# Designing a minibinder for nucleoside-triphosphatase A7316_06745

The target is nucleoside-triphosphatase A7316_06745, from unclassified Candidatus Altiarchaeales.

Target sequence: MKSKKILITGRPGIGKTTVIKKTVHRLREMGITSDGFYTEEIRENGARVGFRIIGLSGFEGVLAHVNFDTNLRVGRYFVDTGDLDKCIDGIKKSESETVIIDEIGKMEMFSEKFREFVDELLESDKVVIGTVGERLVGRFKDRAEVIRIGIENRDKAADLILDLLSE

Starting binder sequence: NIEELRERIKEVKEELEVLEDEMDELLEKAIENGGKYTKEESARMTAIDDILEALYKELDRLEKALYAAEKQ

The two are predicted to dock like this:
């Protein structure tokens, strides 16, 4: 069986995480096991203040926050990769056939453990399904099928991913 | 009209590219300096983040409008 590596990309706010969640739901309906993580916004009084990590197996952590006291930052958000590293340790122990990564982005790439993990996954026999920031596509286009989503195709993107997995 | 929408989208994307490049340069410089930012650099990064957020919202509106106009 071919180990597929599929990454979707598109501008912030286009719906990349929604596409990944739809895909995971459909894989579960087919009896295909997954592990991995998503990132989600943290909002306070309607304002985005950070990003949390949600592991498919139940891990919860915080990747970035306006109130962190760290030396790493993207825009207004300070980054602490400690919870991401713990999340990765759990995912490495998983027997799941499919690994979900949302997102391969500027914040996650501060983690050496994350960079090594992604490199290992892309060379492994596991199916990898995830998202990648538009400005990072060049690092992955020769190692994964990269799908760009926009307004015109985002509603069909989960179908496209599933079709590619069936090849 | 469709031509005006396409031109405005192009302008927004060009502006986004310039600002994203400046953000990346600030990040690269800080990594070389052990993660330190001056007060001016920190203020600039926050300002760029605000402008990027507004521009991505604008781009979303424009792309939706173009898609709708092209379906007519």
């Amino acid at each position: 069986m071919k180990s597929k590596k599929i990454l979707i990309t598109g501008r912030p706010g286009i719906g990349k995480t929604t596409v990944i969640k739809k895909t995971v739901h459909r894989l579960r309906e087919m009896g295909i096991t997954s592990d991995g993580f998503y990132t989600e916004e943290i909002r306070e009084n309607g304002a985005r203040v950070g990003f949390r990590i949600i592991g498919l197996s139940g891990f919860e952590g915080v990747l970035a926050h306006v109130n962190f006291d760290t030396n790493l930052r993207v825009g207004r958000y300070f980054v602490d990769t400690g919870d991401l590293d713990k999340c990765i340790d759990g995912i490495k122990k998983s027997e799941s056939e499919t690994v979900i990564i949302d997102e391969i982005g500027k914040m996650e790439m501060f983690s050496e453990k994350f960079r090594e993990f992604v490199d290992e996954l892309l060379e492994s026999d596991k199916v990898v399904i995830g998202t990648v920031g538009e400005r990072l596509v060049g690092r992955f286009k020769d190692r994964a099928e990269v799908i760009r989503i926009g307004i015109e195709n985002r509603d069909k993107a989960a179908d496209l991913i599933l079709d590619l997995l069936s090849e | 009209n469709i031509e005006e929408l396409r031109e405005r989208i192009k302008e927004v994307k060009e502006e986004l590219e310039v600002l994203e490049d400046e953000m990346d340069e600030l990040l690269e410089k800080a990594i070389e300096n052990g993660g330190k930012y001056t007060k001016e650099e920190s203020a600039r990064m926050t300002a760029i983040d605000d402008i990027l957020e507004a521009l991505y919202k604008e781009l979303d509106r424009l792309e939706k409008a173009l898609y709708a106009a092209e379906k007519q």

Every structure and verdict here comes from computation, and no affinity has been measured.

1. How would you rate p.Leu27Phe with p.Tyr67Ile as a change to the starting binder, our initial reference? Harmful to predicted binding. Binder position 27 still rests against target Phe110, and position 67 against target Ile151 and Glu152. With the same partners before and after, the contacts do not explain the decline, and we keep the reference.

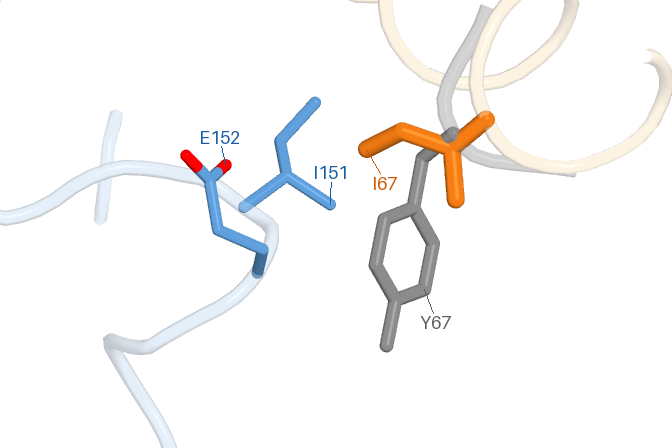
Binder mutation p.Tyr67Ile beside target Ile151 and Glu152, with the old side chain gray, the new one orange and target residues blue. Only one of the repeated predictions is pictured each time, with dashes for its possible hydrogen bonds; the text counts only contacts that most of the models share.

2. Is the variant with p.Gly35Ala, p.Ser42Asp and p.Glu63Ile an upgrade or a downgrade? A large predicted downgrade. Binder Asp42 gains a salt bridge to target Arg73, while loop position 35 loses only a faint contact. On the second helix, however, Ile63 cannot keep glutamate's salt bridge to target Arg11, and binder Asp60 stops packing there. A weakened hold on Arg11 may outweigh the new charge pair.

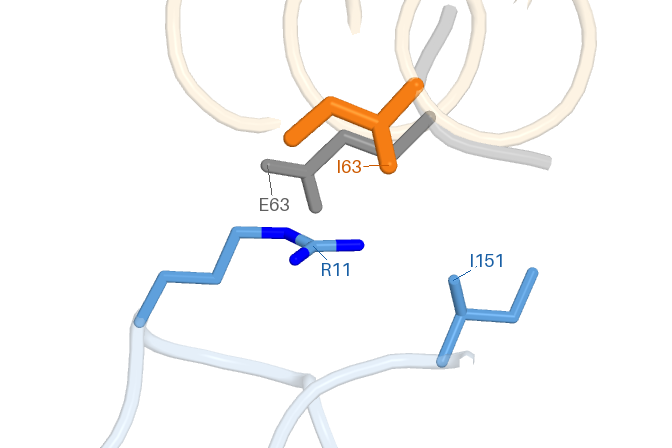
Binder mutation p.Glu63Ile with target Arg11 and Ile151.

3. Do p.Asp24Tyr, p.Asp49Asn and p.Asp50Gly sacrifice binding strength? Yes, predicted strength falls sharply, and the binder cannot be placed reliably. In the reference, its Asp24 pairs with target Lys106 and Arg135, and its Asp49 and Asp50 with target Arg76. Removing three negative charges from opposite such a positive surface is the likely cause, though we cannot apportion the loss.

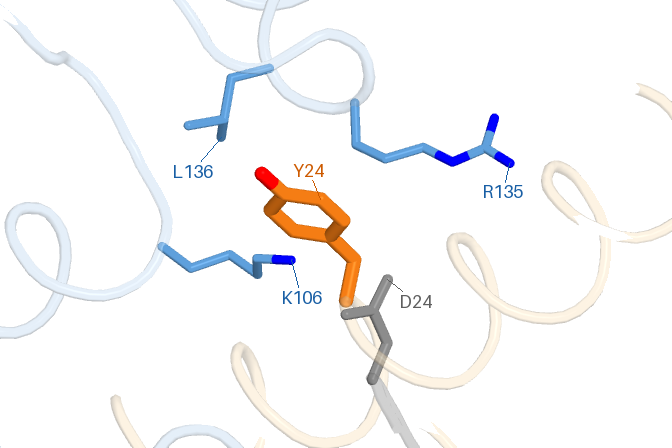
Binder mutation p.Asp24Tyr with target Lys106, Arg135 and Leu136.

4. What rating would you give p.Glu20Asp, p.Tyr37Thr and p.Tyr56His? Very harmful, the prediction says. Binder Asp20 keeps its charge but, being shorter, no longer bridges to target Lys106. Thr37 only grazes target Arg73, where tyrosine lay against it, and His56 keeps target Pro12 but loses Arg11. Smaller side chains seem to give up more than some new packing elsewhere restores.

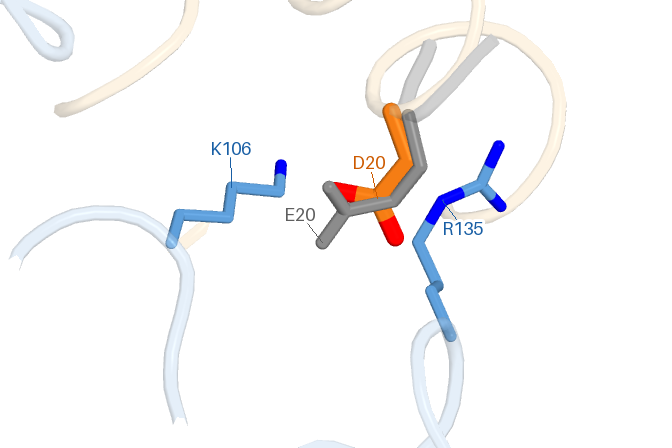
Binder mutation p.Glu20Asp with target Lys106 and Arg135.

5. For binding to the target, is p.Met23Gln with p.Leu27Phe a step up or down? A predicted step up, and this variant becomes the reference. Binder Gln23 has less contact with target Gly75 than methionine had, but Phe27 now reaches target Leu72 and Arg73 as well as Phe110. Binder Asp49 adds a hydrogen bond to the backbone of target Arg76, and Glu20 moves its salt bridge from Lys106 to Arg135. The wider packing may help, but Phe27 also appeared in the weaker variant 1, so it cannot take the credit alone.

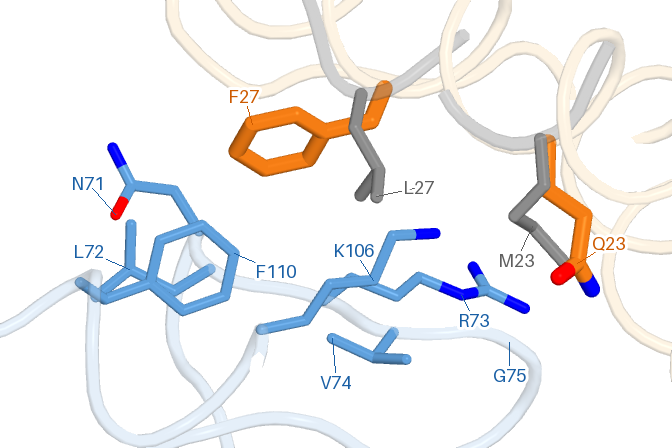
Binder mutations p.Leu27Phe and p.Met23Gln with target Leu72, Arg73, Gly75 and Phe110.

6. Do p.Glu20Asn, p.Ile31Val and p.Glu53Leu cost binding strength? No, predicted strength is about preserved, and the reference stays. Binder Asn20 loses the salt bridge to target Arg135 but still leans on it. Position 31 gives up a marginal contact with target Asn71, and position 53 has no steady partner either way. Perhaps the charge at 20 is dispensable while other binder acids surround Arg135.

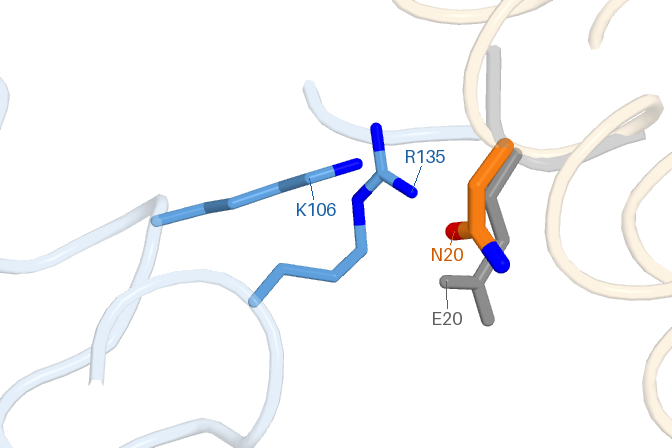
Binder mutation p.Glu20Asn with target Lys106 and Arg135.

7. How should we rate p.Asp21Asn with p.Gln23Leu? Harmful, most likely, going by the prediction. Binder Asn21 offers target Arg135 a hydrogen bond in place of a salt bridge, and Glu20 loses its bridge too. Leu23, like glutamine, only skims target Gly75, and binder Phe27 leaves target Leu72. Losing both charge pairs may be more than this site tolerates.

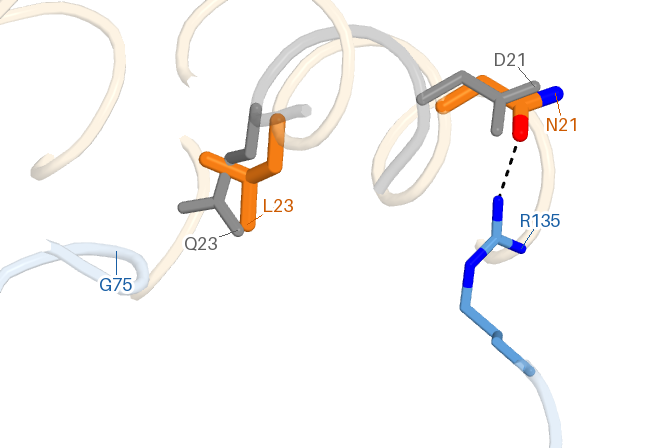
Binder mutations p.Asp21Asn and p.Gln23Leu with target Gly75 and Arg135.

8. Do p.Asp24Gln, p.Leu59Ile and p.Tyr67Ile make an upgrade or a downgrade? A steep downgrade in predicted binding. Neutral Gln24 touches target Arg135 but forfeits aspartate's salt bridges to both it and Lys106. Binder Ile59 still meets target Arg11, although Asp60 and Glu63 stop packing there, and Ile67 loses target Glu152. The double bridge is a plausible main loss, but both helices suffer.

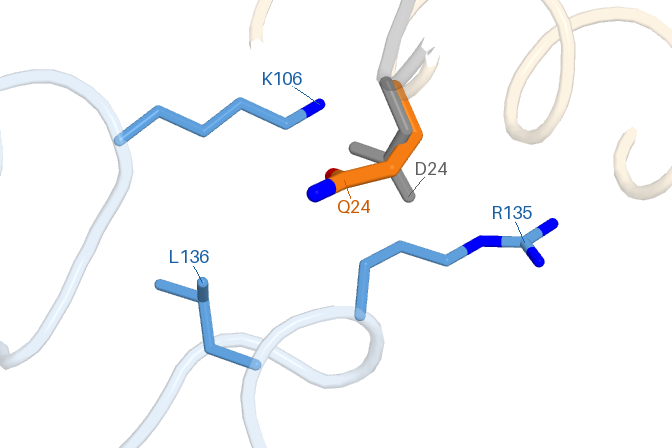
Binder mutation p.Asp24Gln with target Lys106, Arg135 and Leu136, the old binder laid onto the new pose.

9. Is strength sacrificed by p.Glu17Leu, p.Glu20Ser and p.Tyr37Thr? Yes, a great deal of predicted strength. Binder positions 17 and 20 both lose salt bridges to target Arg135. Thr37 has no lasting contact, and target Arg73 also loses its hydrogen bond from binder Ser42 and its packing with Met45. Binder Gln23 and Phe27 find new partners, apparently too little to offset loosening at two arginines.

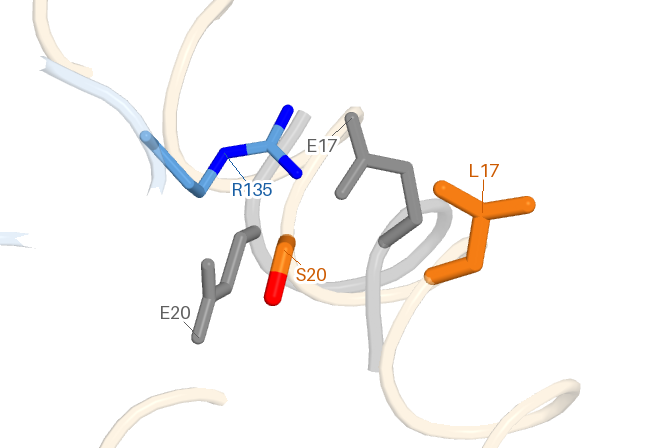
Binder mutations p.Glu20Ser and p.Glu17Leu with target Arg135.

10. How would you judge p.Asp21Glu with p.Phe27Ala? Most likely neutral for predicted binding, so the reference stands. Binder Glu21 preserves the salt bridge to target Arg135, though Glu20 loses its own. Ala27 gives up the ring's packing on target Leu72 and Phe110 and merely brushes Arg73. The contacts do not explain why this costs so little, but a large ring at 27 appears unnecessary.

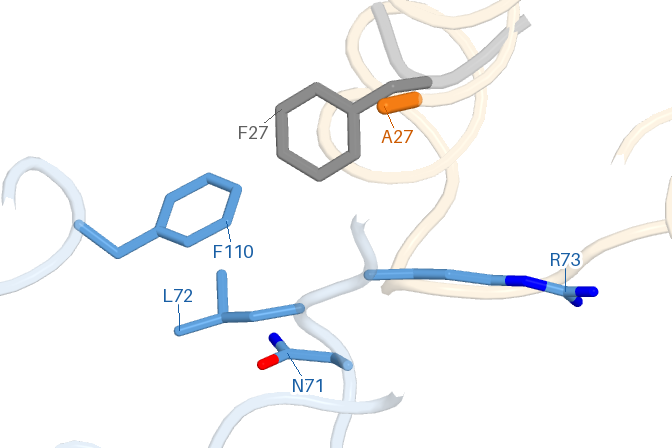
Binder mutation p.Phe27Ala with target Leu72, Arg73 and Phe110.

11. Is the variant carrying p.Phe27Gln, p.Asp50Glu and p.Glu53Lys better or worse at binding? Worse, as modelled. Binder Gln27 keeps target Phe110 and hydrogen-bonds to the backbone of Arg73, but loses Leu72. Glu50 retains the salt bridge to target Arg76, and Lys53 has no steady partner. Since alanine at 27 was tolerated, lost packing is a poor explanation. A polar group beside Phe110, or extra positive charge near a basic surface, might be responsible.

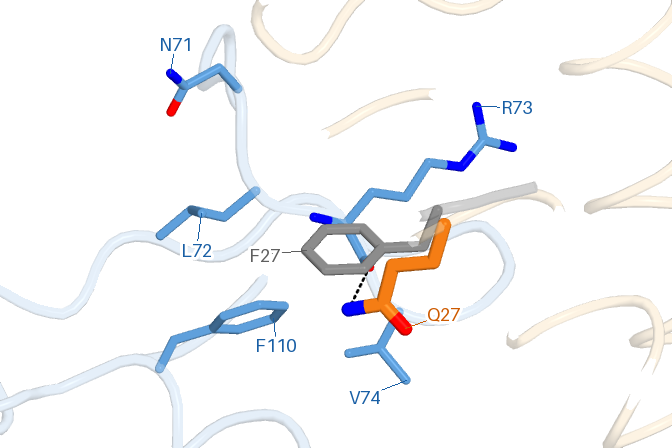
Binder mutation p.Phe27Gln with target Leu72, Arg73 and Phe110.

12. Do p.Glu17Gly, p.Tyr37Arg and p.Tyr56His give up binding strength? Yes, the computed loss is large. Binder Gly17 drops the salt bridge to target Arg135, and glycine tends to destabilize helices. His56 again loses target Arg11. Binder Arg37 packs against target Arg73 and hydrogen-bonds to its backbone, but brings two positive groups together. Any of the three could contribute.

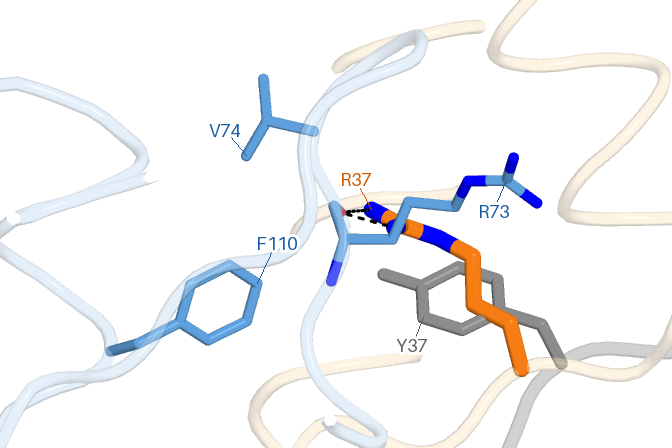
Binder mutation p.Tyr37Arg with target Arg73, Val74 and Phe110, the old binder laid onto the new pose.

13. What is your rating for p.Phe27Ile, p.Glu28Ala and p.Ile31Leu? Beneficial to predicted binding, making this the new reference. Binder Ile27 trades target Leu72 and Arg73 for Val74 while keeping Phe110. Leu31 now reaches Phe110 too, where isoleucine only grazed Asn71, and position 28 stays out of contact. Binder Met45 gains Val74 and Glu20 returns to target Lys106, while Asp49 loses its hydrogen bond to the target backbone. Aliphatic side chains sharing this hydrophobic patch probably help, though no mutation is isolated.

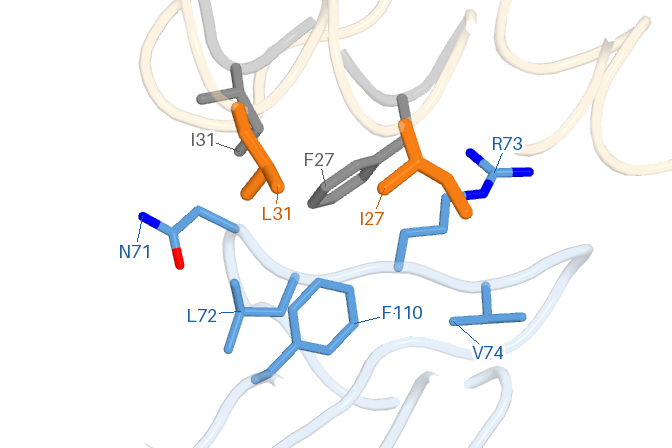
Binder mutations p.Phe27Ile and p.Ile31Leu with target Asn71, Val74 and Phe110.

14. Do p.Asp24Gln, p.Tyr56Ser and p.Lys64Trp amount to an upgrade or a downgrade? A predicted downgrade. Binder Trp64 keeps contact with target Ile151 and removes a positive charge near Arg154, which ought to be welcome. But Gln24 again loses both salt bridges, Ser56 leaves target Arg11 and Pro12, and binder Leu31 slips off Phe110. These losses could mask any benefit from tryptophan.

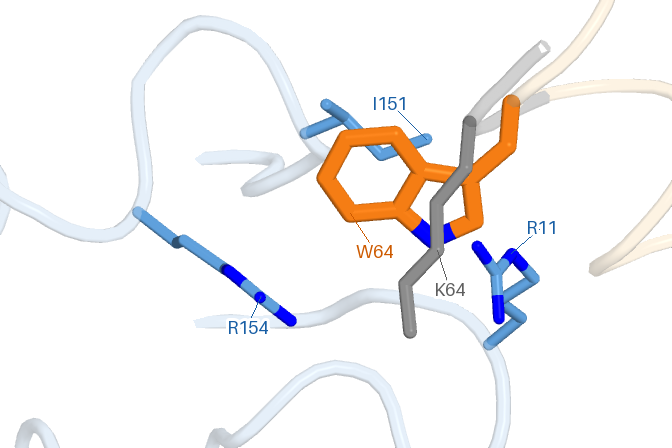
Binder mutation p.Lys64Trp with target Arg11, Ile151 and Arg154.

15. Do p.Leu31Ile, p.Met45Trp and p.Leu59Ala weaken binding? Yes, by a wide margin in the prediction. Binder Ile31 and Ala59 still touch target Phe110 and Arg11 respectively. Trp45 keeps target Val74 and Gly75 but exchanges Arg73 for Tyr77. Meanwhile, binder Ile27 loses Phe110 and Ser42 loses its backbone hydrogen bond with Arg73. The bulky ring may disturb the fit along this target strand, despite new contacts from binder Tyr37 to Gly75.

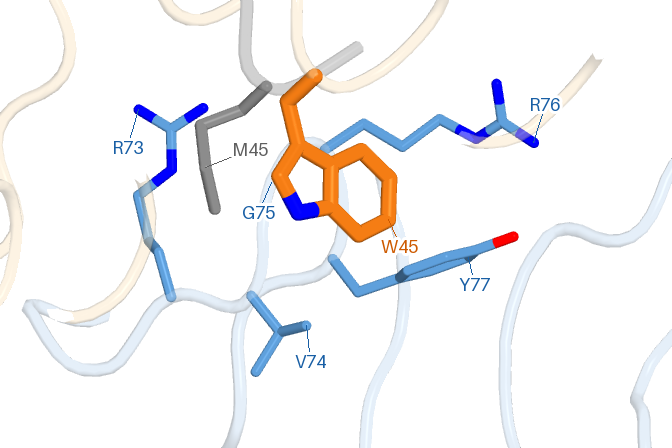
Binder mutation p.Met45Trp with target Arg73, Val74, Gly75 and Tyr77.

16. Where would you rate p.Leu31Phe with p.Glu63Arg? Strongly harmful to predicted binding. Binder Phe31 shifts from target Phe110 to Leu72, and Arg63 replaces a salt bridge to target Arg11 with a close pair of positive charges. Repulsion is a likely contributor, and together with variant 2 this suggests that position 63 needs an acid.

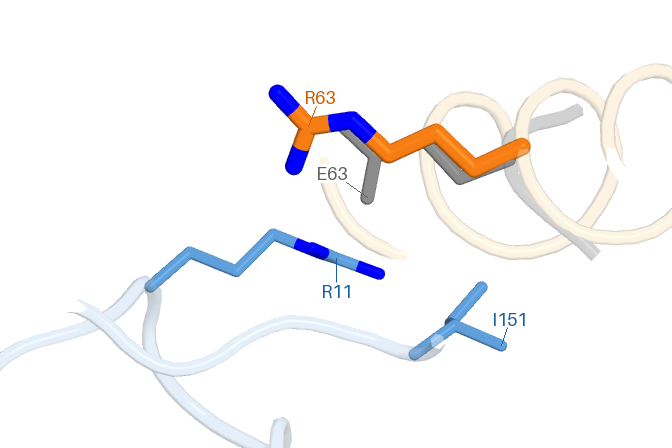
Binder mutation p.Glu63Arg with target Arg11 and Ile151.

17. Is p.Ser42Tyr with p.Met45Asn an upgrade or a downgrade? A downgrade, as computed. Binder Tyr42 keeps the backbone hydrogen bond with target Arg73 and packs on it and Phe78, but loses serine's other hydrogen bond. Asn45 bonds to the backbone of target Gly75 while abandoning Arg73 and Val74. The new contacts seem a poor exchange for serine's bond and methionine's flexible, nonpolar cover.

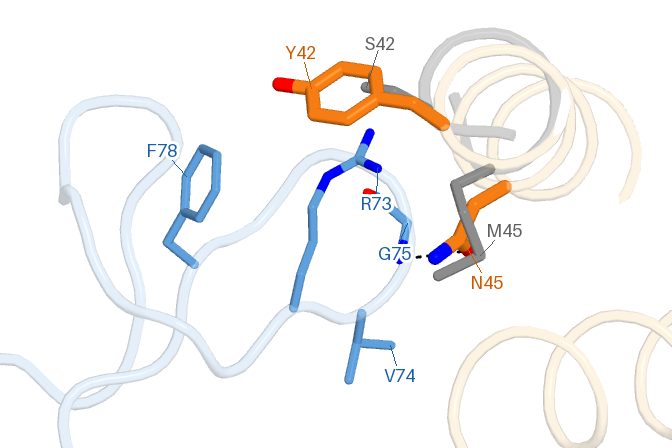
Binder mutations p.Met45Asn and p.Ser42Tyr with target Arg73, Val74, Gly75 and Phe78.

18. Do p.Gln23Arg, p.Asp49Leu and p.Tyr56Glu sacrifice binding strength? Yes, predicted strength drops severely, and no trustworthy pose emerges. In the reference, binder Gln23 hydrogen-bonds to the backbone of target Gly75, Asp49 pairs with Arg76, and Tyr56 lies against Arg11 and Pro12. Adding an arginine while removing an acid and an aromatic ring plausibly undermines all three sites.

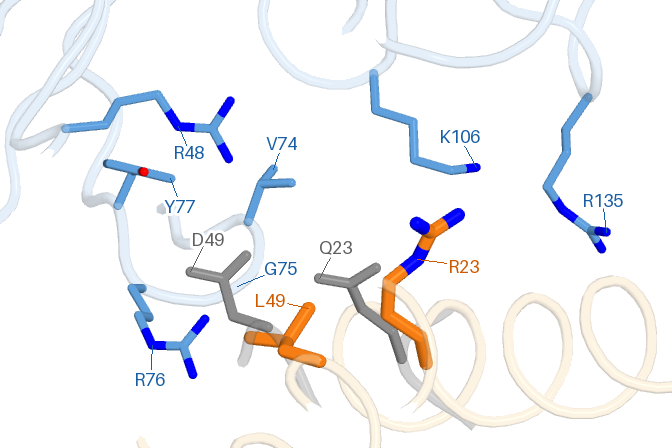
Binder mutations p.Asp49Leu and p.Gln23Arg with target Gly75, Arg76, Lys106 and Arg135.

The best design overall is variant 13, which carries p.Met23Gln, p.Leu27Ile, p.Glu28Ala and p.Ile31Leu relative to the start. Its predicted binding is far better than the starting binder's, and its interface is modelled with confidence.

Final binder sequence: NIEELRERIKEVKEELEVLEDEQDELIAKALENGGKYTKEESARMTAIDDILEALYKELDRLEKALYAAEKQ

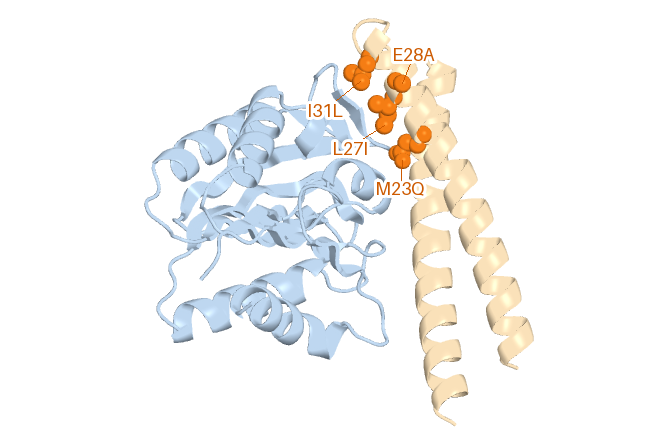
The whole final complex, with the target pale blue, the binder pale orange and side chains that differ from the start as orange spheres.

So what does this target want from a binder? The predictions favor acids facing its positive side chains: binder Glu17, Asp21 and Asp24 around target Arg135 and Lys106, Asp49 and Asp50 at Arg76, and Asp60 and Glu63 at Arg11. Binder position 20 seems more forgiving, and glutamate can serve at 21.

They also favor aliphatic side chains at binder positions 27 and 31 against target Phe110, flexible Met45 along target Arg73 to Gly75, and Gln23, Ser42 and Thr46 as hydrogen-bond partners for that stretch. Binder tyrosines at 37, 56 and 67 supply packing against target Arg73, Arg11 with Pro12, and Ile151 with Glu152, respectively. Because the mutations came in groups, each preference remains an inference, but the predictions argue against stripping acids from around the target's arginines, setting positive charges opposite them, replacing those tyrosines, or putting a bulky ring or short polar side chain at binder position 45.